# Tuning a minibinder against a Penicillium phosphotransferase-domain protein

The target, an aminoglycoside phosphotransferase domain-containing protein from Penicillium: MNTESDHVKKIQTVLETANFAHLCSEATKIRQREDSLDVLTCSVNTEKFTSGTCNLVVALTFSDSTQWVARIMLPQDDDDDVAKLLLSEIVSMDFVRSKTTIPVPRIFGHNVSKNDFGFPYLLMEALPGTVLENR

The starting design, an 87-residue minibinder: DDDDAFFFSNFFYDDDDRLRRFLRRFLRRNGFDFDDADALILIFEYRDPFGNRYLTILVRQGGDFFLYHFRRDDDRFRLLRSFRFRR

Predicted complex (target, then binder):
């Protein structure tokens, strides 16, 4: 009972308090730097998301129609291991991508500790056919 | 340092008890024991442009990594590929 109610509250906390404008700005800077783009904008629709047990996923859409996803950690009250967890996941995705042809997202950026977005996050490839739906 | 904390990463919905039950059964059947140091370090679900659903998991056991890639049809999971990597 309380676990599911707490999950919904955690999602609401992120959607209501995170600085998504900052997230879009950081994603834009990365793309401009990596792709040598002069003019680029980025938007996010926080009404369309998917959540897992510990995370929230939203789509970032750039003005050139490229799409990334942001995987955002839901609030954790009782453990400071989140940064280590996210860094291990990044390494694991890179490992799978480097060793196989299995589709896993490329990681474009991350901030796994305290940051101006408000929660730890990964910026990653939106694999073809990815569809985000609210639950 | 490879004594990382265990990770659970997924893009599937939180109410997917069938996935959780499948993974628990599959991993136990394949000799993994998460009460004892084994680690499920990646869970990744993907839907391709044709609507096919896939599940990829990465498990660490001791110095080895085990990667499993499944096709998902509703509540049924069919193993497509498996890999064992030594550190």
């Amino acid at each position: 009972m309380n676990t599911e109610s707490d999950h919904v509250k955690k999602i609401q906390t992120v959607l209501e308090t995170a600085n998504f404008a900052h997230l879009c700005s950081e994603a834009t800077k990365i793309r401009q730097r990596e792709d040598s783009l002069d003019v680029l904008t980025c938007s996010v629709n926080t009404e369309k998301f998917t959540s897992g047990t510990c995370n929230l996923v939203v789509a970032l859409t750039f003005s050139d129609s490229t799409q990334w996803v942001a995987r955002i950690m839901l609030p954790q009250d009782d453990d400071d291991d989140v940064a280590k967890l996210l860094l291990s996941e990044i390494v694991s995705m890179d490992f799978v991508r480097s060793k196989t042809t299995i589709p896993v997202p490329r990681i474009f950026g991350h901030n796994v500790s305290k940051n101006d977005f408000g929660f730890p996050y990964l910026l990653m490839e939106a694999l073809p056919g990815t569809v985000l739906e609210n639950r | 340092d490879d004594d990382d904390a265990f990770f659970f990463s997924n893009f599937f919905y939180d109410d997917d008890d069938r996935l959780r039950r499948f993974l628990r059964r599959f991993l136990r059947r394949n000799g993994f024991d998460f009460d004892d140091a084994d680690a499920l370090i990646l869970i990744f679900e993907y839907r391709d442009p044709f609507g096919n659903r896939y599940l990829t998991i990465l498990v660490r056991q001791g110095g080895d990594f085990f990667l499993y890639h499944f096709r998902r049809d509703d509540d049924r999971f069919r193993l497509l590929r498996s890999f064992r990597f030594r550190r």

The site on the target included a helix carrying Glu89, Met93, Phe95 and Val96, a loop running through Ile102 and Pro105, strand residues such as Arg71 and Met124, and a loop around Leu127. The binder met this largely nonpolar surface with its strands and neighboring loops.

Every reported effect rests on a model's assessment of the interface, so structures and outcomes alike were computed, not measured. Each trial was compared with the parent sequence, the best design up to that point.

## 1. Y46F+R81Q

This pair came out far behind in the prediction. In the parent, binder Tyr46, on strand 2, lay against target Pro103 and Leu127 and hydrogen-bonded to the Pro128 backbone, while binder Arg81 bonded to target Thr101. Phenylalanine lacks the hydroxyl, and glutamine is shorter than arginine and uncharged. The variant could not be placed reliably, leaving each mutation's share unknown.

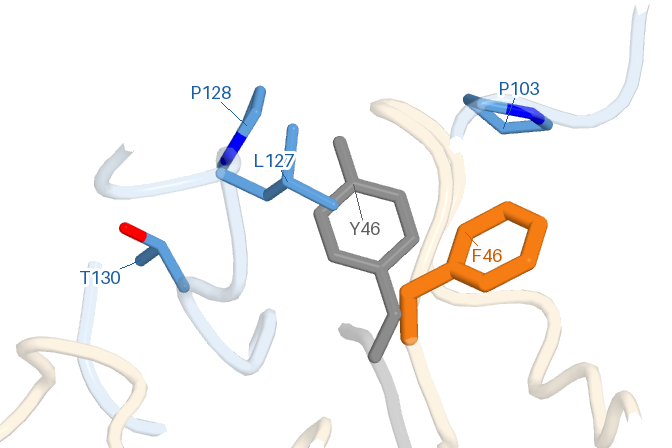
Y46F near target Pro103, Leu127 and Pro128, with the old side chain gray, the new one orange and target residues blue. Dashes in these pictures mark polar contacts in a single prediction; the text follows the consensus of the predictions, so the two can differ.

## 2. F7T+F11L

Computed binding went down. Binder Phe7 had rested on target Leu85, and binder Phe11 on target Arg71, Met93 and Met124. After both loop residues shrank, the binder shifted: its Thr7 found no lasting partner, its Leu11 only grazed target Asn55, and its Tyr46 lost the hydrogen bond. The reduced packing may explain the decline.

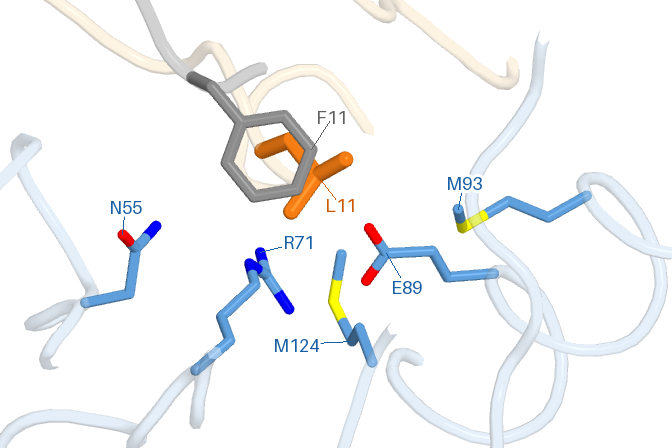
F11L near target Asn55, Arg71 and Met93, with the old binder laid onto the new pose.

## 3. D4H+Y46W

The variant underperformed badly in silico. Binder Asp4 had no regular contact to lose, so suspicion fell on position 46, where tryptophan's larger ring may not have suited target Pro103 and Leu127. No dependable pose emerged to test that idea.

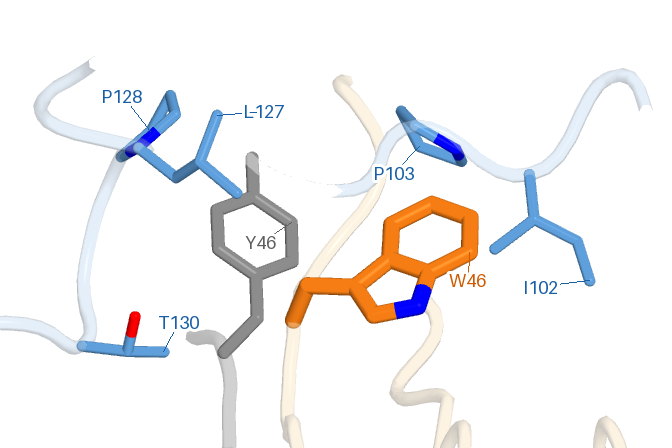
Y46W near target Pro103, Leu127 and Pro128.

## 4. F7Y+F11W

These mutations were expected to hurt. Both binder loop residues stayed aromatic but grew and gained a polar group, one facing target Leu85 and the other Arg71, Met93 and Met124. Extra bulk may have fitted poorly there, although the binder's placement was too uncertain to tell.

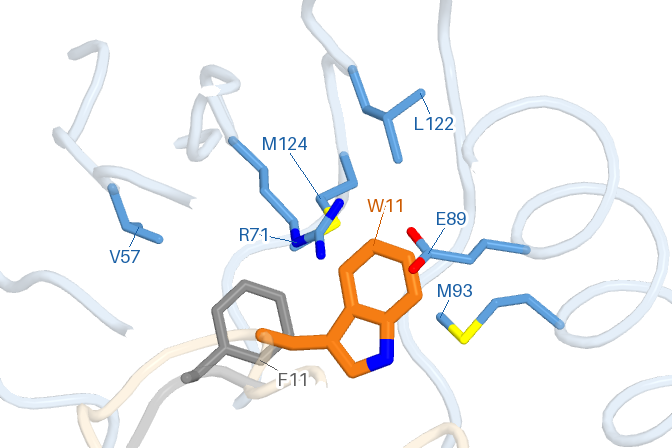
F11W near target Arg71, Met93 and Met124.

## 5. L42Q+Y46H+L58I+F85L

The modelled interface deteriorated sharply. In the parent, binder Leu42 touched target Met93, binder Leu58 touched target Ser92 and Phe95, and binder Phe85 touched target Phe95 and Lys99. Glutamine at 42 and histidine at 46 brought more polar side chains to nonpolar partners, a plausible cost. With no trustworthy pose, the effects could not be separated.

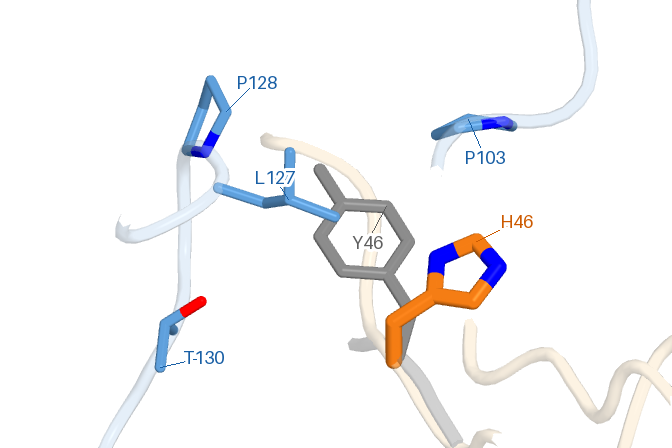
Y46H near target Pro103, Leu127 and Pro128, with the variant laid onto the earlier design's pose.

## 6. F11L+Y13G+R81Q+R87M

This combination came out far ahead in the prediction and became the parent sequence. The binder moved, and its Leu11 now packed against target Arg71 and Met93. Binder Tyr13 had only skimmed the target, and glycine's flexibility there may have let neighboring Phe12 settle onto target Val69 and Met124 and form a backbone hydrogen bond to Thr50. At the binder's tip, nonpolar Met87 reached target Phe95, where arginine had made no stable contact.

Binder Gln81 gave up the bond to target Thr101, binder Tyr46 lost its bond to target Pro128, and binder Pro49 and Thr56 lost packing. F11L and R81Q had both appeared in poorer variants, a reminder that a group's result says little about any one member.

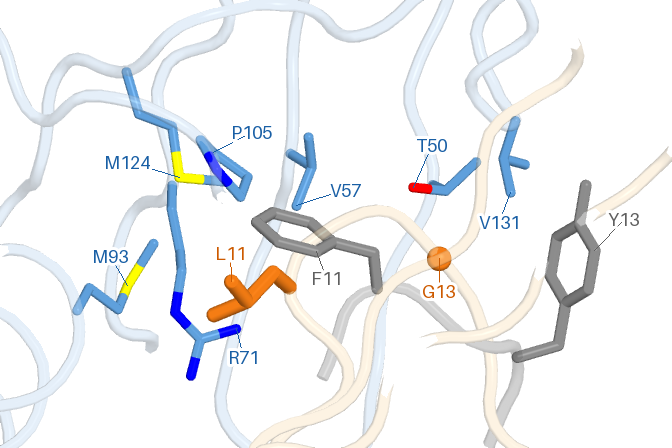
F11L and Y13G near target Thr50, Arg71, Met93 and Met124.

## 7. L58I+S82E

Computed binding went up, and both mutations were carried forward. On binder strand 3, Leu58 had contacted target Ser92 and Val96, whereas Ile58 contacted Val96 and Val104, perhaps a better hydrophobic match. Binder Thr56 regained target Ile102, while binder Leu67 left target Thr100. Binder position 82 made no sustained contact before or after, though an indirect effect remained possible.

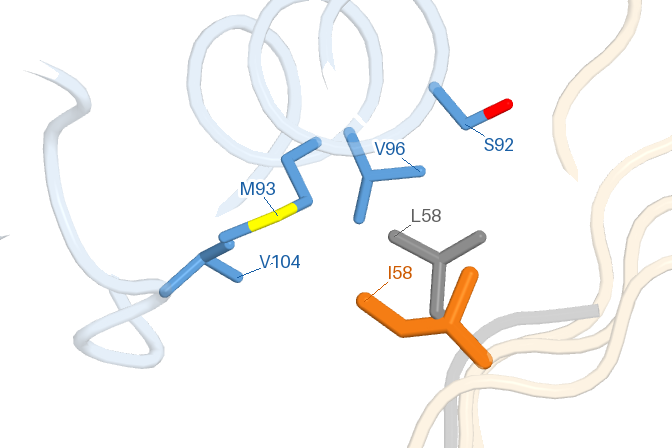
L58I near target Ser92, Val96 and Val104.

## 8. N10Q+F85L

The pair fell well behind in the prediction. Binder Asn10, on strand 1, had formed a backbone hydrogen bond to target Arg71, but the longer Gln10 merely brushed target Pro105 and Thr130. Binder Leu85 kept target Lys99 and lost Phe95. As the pose moved, binder Ser9 and Leu11 also lost contacts, suggesting that this whole stretch had been unsettled.

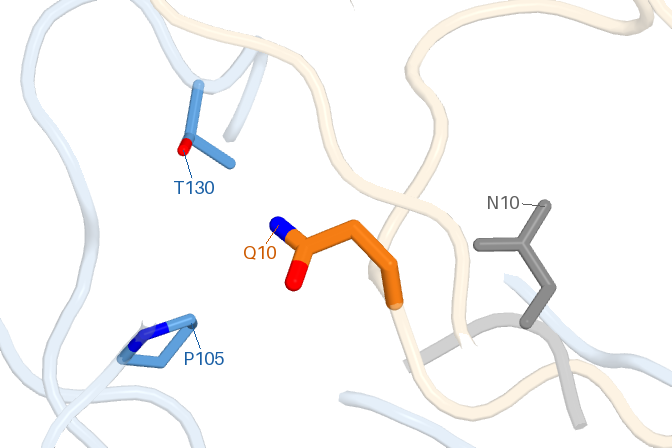
N10Q near target Pro105 and Thr130.

## 9. N10Q+Y46F

Computed binding dropped steeply, and the model settled on no reliable pose. By now binder Tyr46 packed against target Pro103 and Leu127 without its hydrogen bond, so losing that bond could not be the explanation. The accompanying change at binder Asn10, which bonded to target Arg71, may have contributed.

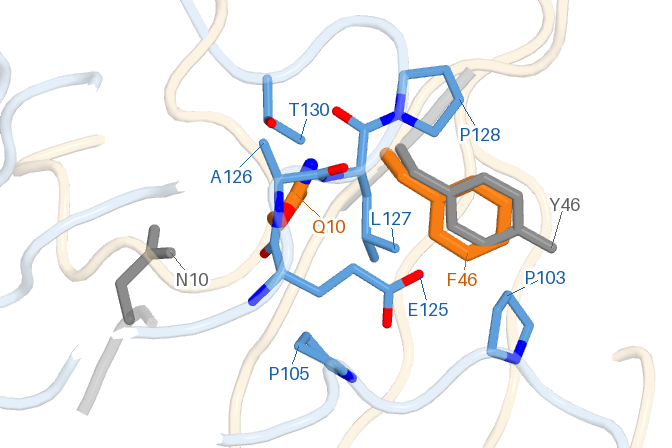
N10Q and Y46F near target Pro103, Pro105 and Leu127, with the variant laid onto the earlier design's pose.

## 10. H69L+F85L

This variant strongly underperformed in silico. Binder His69, on strand 4, had leaned on target Ile102, and leucine failed to hold that contact despite being more hydrophobic. Binder Leu85 still met target Phe95 and Lys99. Farther away, the backbone bonds from binder Asn10 and Phe12 disappeared. Histidine's flat ring may have helped seat the sheet.

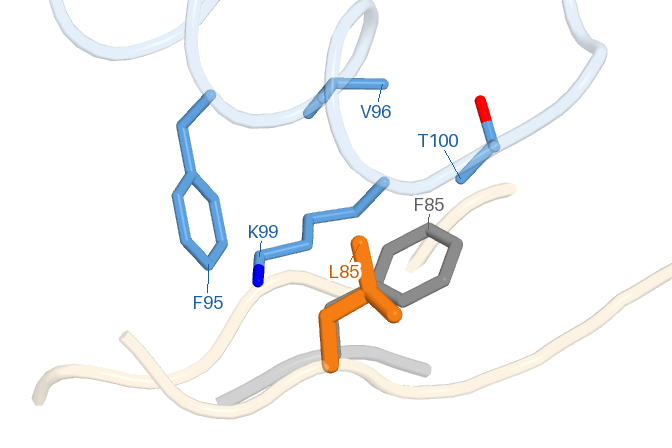
F85L near target Phe95, Val96 and Lys99.

## 11. Y46A+F83Y

These mutations were expected to hurt severely. Alanine removed the binder ring that had covered target Pro103 and Leu127, and tyrosine added a hydroxyl to binder Phe83, which packed against nonpolar target Ile102. Either could have been costly, and no credible pose was available to distinguish them.

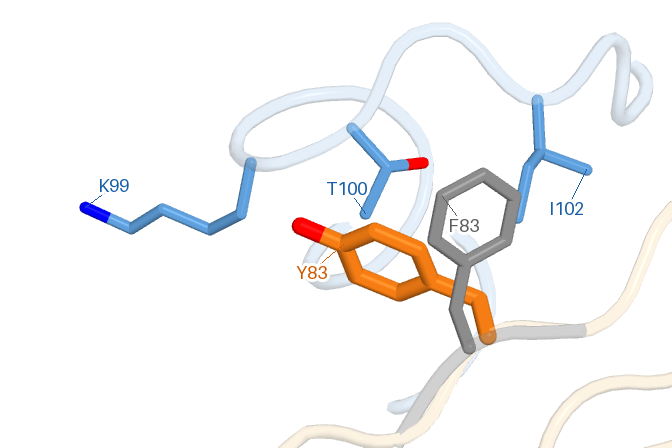
F83Y near target Lys99, Thr100 and Ile102.

## 12. Y46F+H69L

The modelled interface deteriorated greatly. Binder Tyr46 and His69 had gripped adjacent target residues, Pro103 and Ile102, so both mutations bore on the same loop. The binder's position was again unresolved, and the result could not be traced to particular contacts.

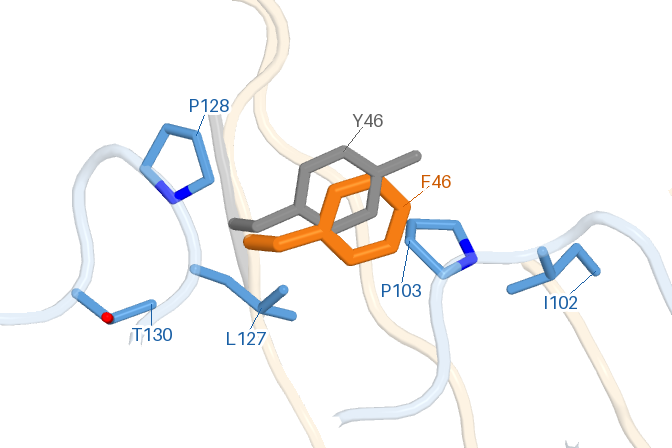
Y46F near target Ile102, Pro103 and Leu127, with the variant laid onto the earlier design's pose.

## 13. F7H+S9D+L67A+F85Y

Computed binding stayed about level, and the parent sequence was retained. Binder Ser9 had hydrogen-bonded to target Arg71 and Glu89. Aspartate formed a salt bridge with the first but put a negative charge near the second, effects that may have cancelled. Binder His7 lost target Cys54, binder Ala67 kept target Val96 but not Ile102, and binder Tyr85 kept target Phe95 but not Lys99. Binder Leu11 and Ile58 gained contacts as others faded.

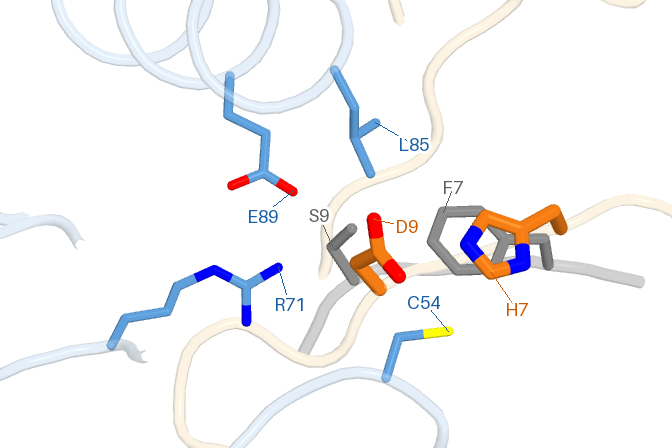
S9D and F7H near target Cys54, Arg71 and Glu89.

## 14. A5V+Y46F

The pair ended far behind in the prediction, with no well-defined pose. Binder Ala5, in a loop, had no persistent contact, making Y46F the likelier cause. Why removing a hydroxyl beside target Pro103 and Leu127 should matter so much was not evident from the contacts.

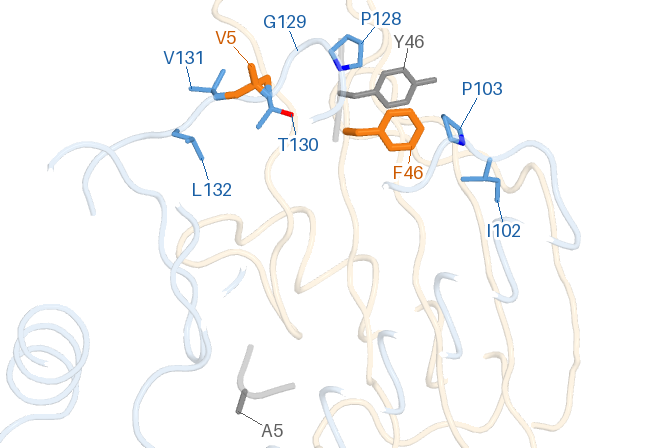
Y46F and A5V near target Pro103, Pro128 and Thr130.

## 15. L67V+F85L

This variant outperformed the parent in silico and replaced it. Binder Val67, on strand 4, kept target Val96 while releasing Ile102, and binder Leu85, on strand 5, preserved phenylalanine's contacts with target Phe95 and Lys99. Binder Phe83 gained target Thr100, although binder Leu42 and Ile58 lost some packing. Smaller hydrophobic side chains may have fitted this end of the helix more comfortably. The earlier setbacks involving F85L thus probably depended on its companions.

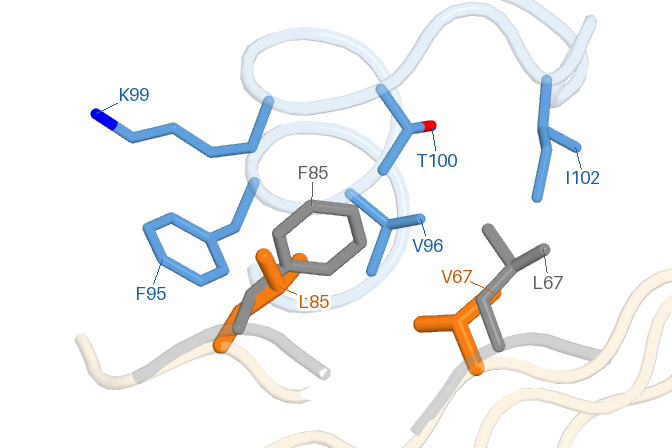
F85L and L67V near target Phe95, Val96, Lys99 and Ile102.

## 16. R20L+V59T

Computed binding fell heavily. Neither binder position, 20 in helix 1 or 59 in strand 3, held the target before or after. Yet the pose changed, and binder Ser9, Asn10 and Leu11 lost contacts with target Glu89, Arg71 and Met93, respectively. Altered polarity may have disturbed the binder's own fold, but the contacts offered no direct explanation.

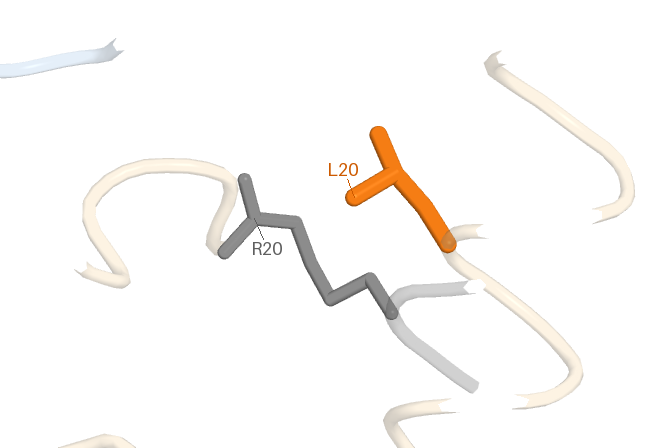
R20L, with no target residue close enough to be drawn.

## 17. N10Q+G63D

The modelled interface deteriorated. Binder Gln10 again lacked asparagine's backbone bond to target Arg71, and loop position 63 stayed out of contact. Binder Arg60 gained a hydrogen bond to target Ser92, but binder Leu11 and Leu40 lost packing. A backbone bond need not involve the side chain, so asparagine may have mattered by shaping the local chain.

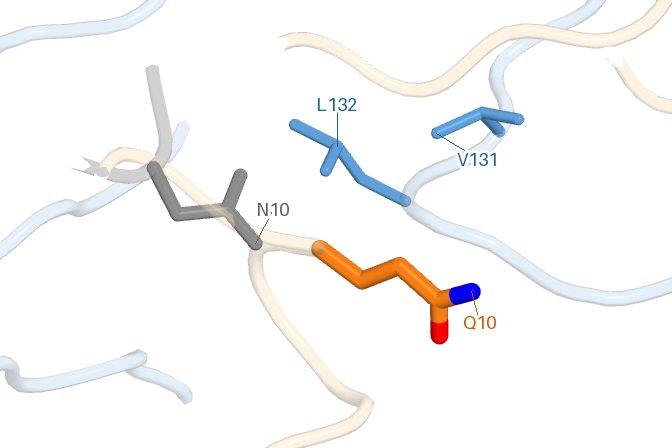
N10Q near target Val131 and Leu132, with the old binder laid onto the new pose.

## 18. G13L+D15I

These loop mutations were expected to hurt considerably. Binder Gly13 and Asp15 had lightly touched the target loop around Gly52. In a shifted pose, binder Leu13 formed a backbone bond to target Thr50, but binder Phe12 lost its own bond there and its packing on target Val69, and binder Ile15 made no lasting contact. Bulk at 13 may have displaced its aromatic neighbor.

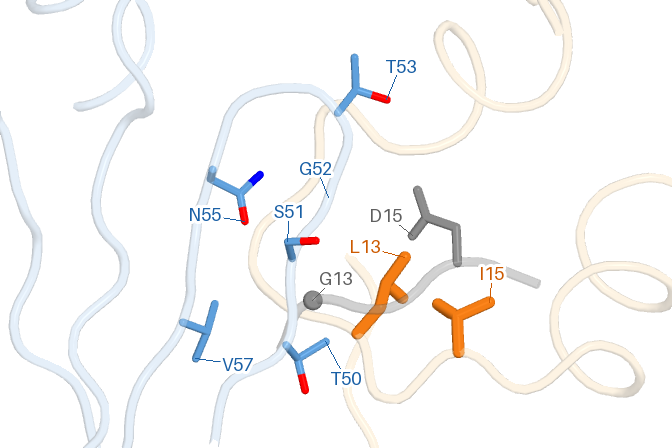
G13L and D15I near target Thr50, Gly52 and Thr53.

## 19. D14E+D15Y+L42F+E45D

The variant came out a long way behind in the prediction. Binder Glu14 gained a main-chain bond with target Ser51, while binder positions 15 and 45 remained marginal. Binder Phe42 added target Ser92 to leucine's contact with Glu89, but nearby binder Leu40 lost target Ser88 and Glu89, possibly crowded by the ring. With several contacts gained, the size of the drop remained unexplained.

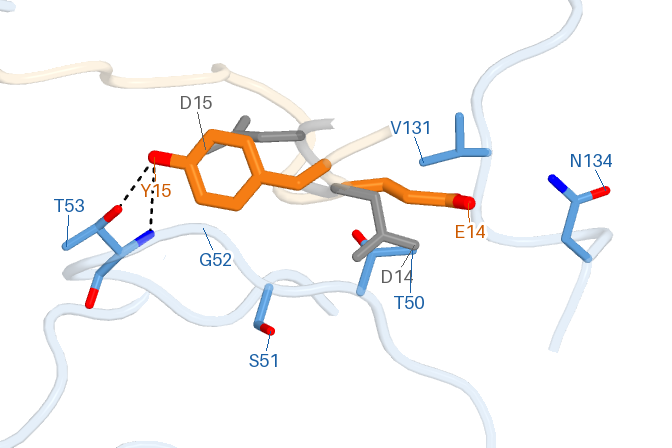
D14E and D15Y near target Thr50, Ser51 and Thr53.

## The resulting design and its site

The best design came from trial 15 and carried F11L+Y13G+L58I+L67V+R81Q+S82E+F85L+R87M. It came out far ahead of the start in the prediction, with a confidently modelled interface.

Its sequence: DDDDAFFFSNLFGDDDDRLRRFLRRFLRRNGFDFDDADALILIFEYRDPFGNRYLTIIVRQGGDFFVYHFRRDDDRFRLLQEFRLRM

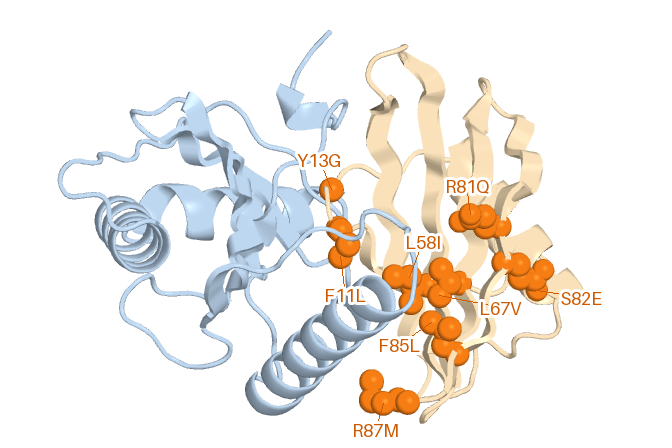
The whole final complex, with the target pale blue, the binder pale orange and side chains that differ from the start as orange spheres.

The predictions favored a broad hydrophobic face. Aromatic rings carried much of it: binder Phe12 on target Val69, Pro105, Met124 and Leu127, binder Phe44 and Tyr46 on target Pro103 and Leu127, binder Phe65 on the helix, and binder His69 and Phe83 on target Ile102. Aliphatic side chains suited binder positions 58 and 67 against target Val96, 85 and 87 against target Phe95, and 11 against target Met93. Polar support came from binder Ser9 to target Glu89, binder Arg60 to target Ser88, and backbone bonds at binder Asn10, Phe12 and Arg47.

The predictions argued against replacing binder Tyr46, Asn10 or His69, or putting bulk back at Gly13, and a negative charge at binder position 9, near target Glu89, brought no evident gain. No mutation was tested alone, so these preferences remained inferences from combinations.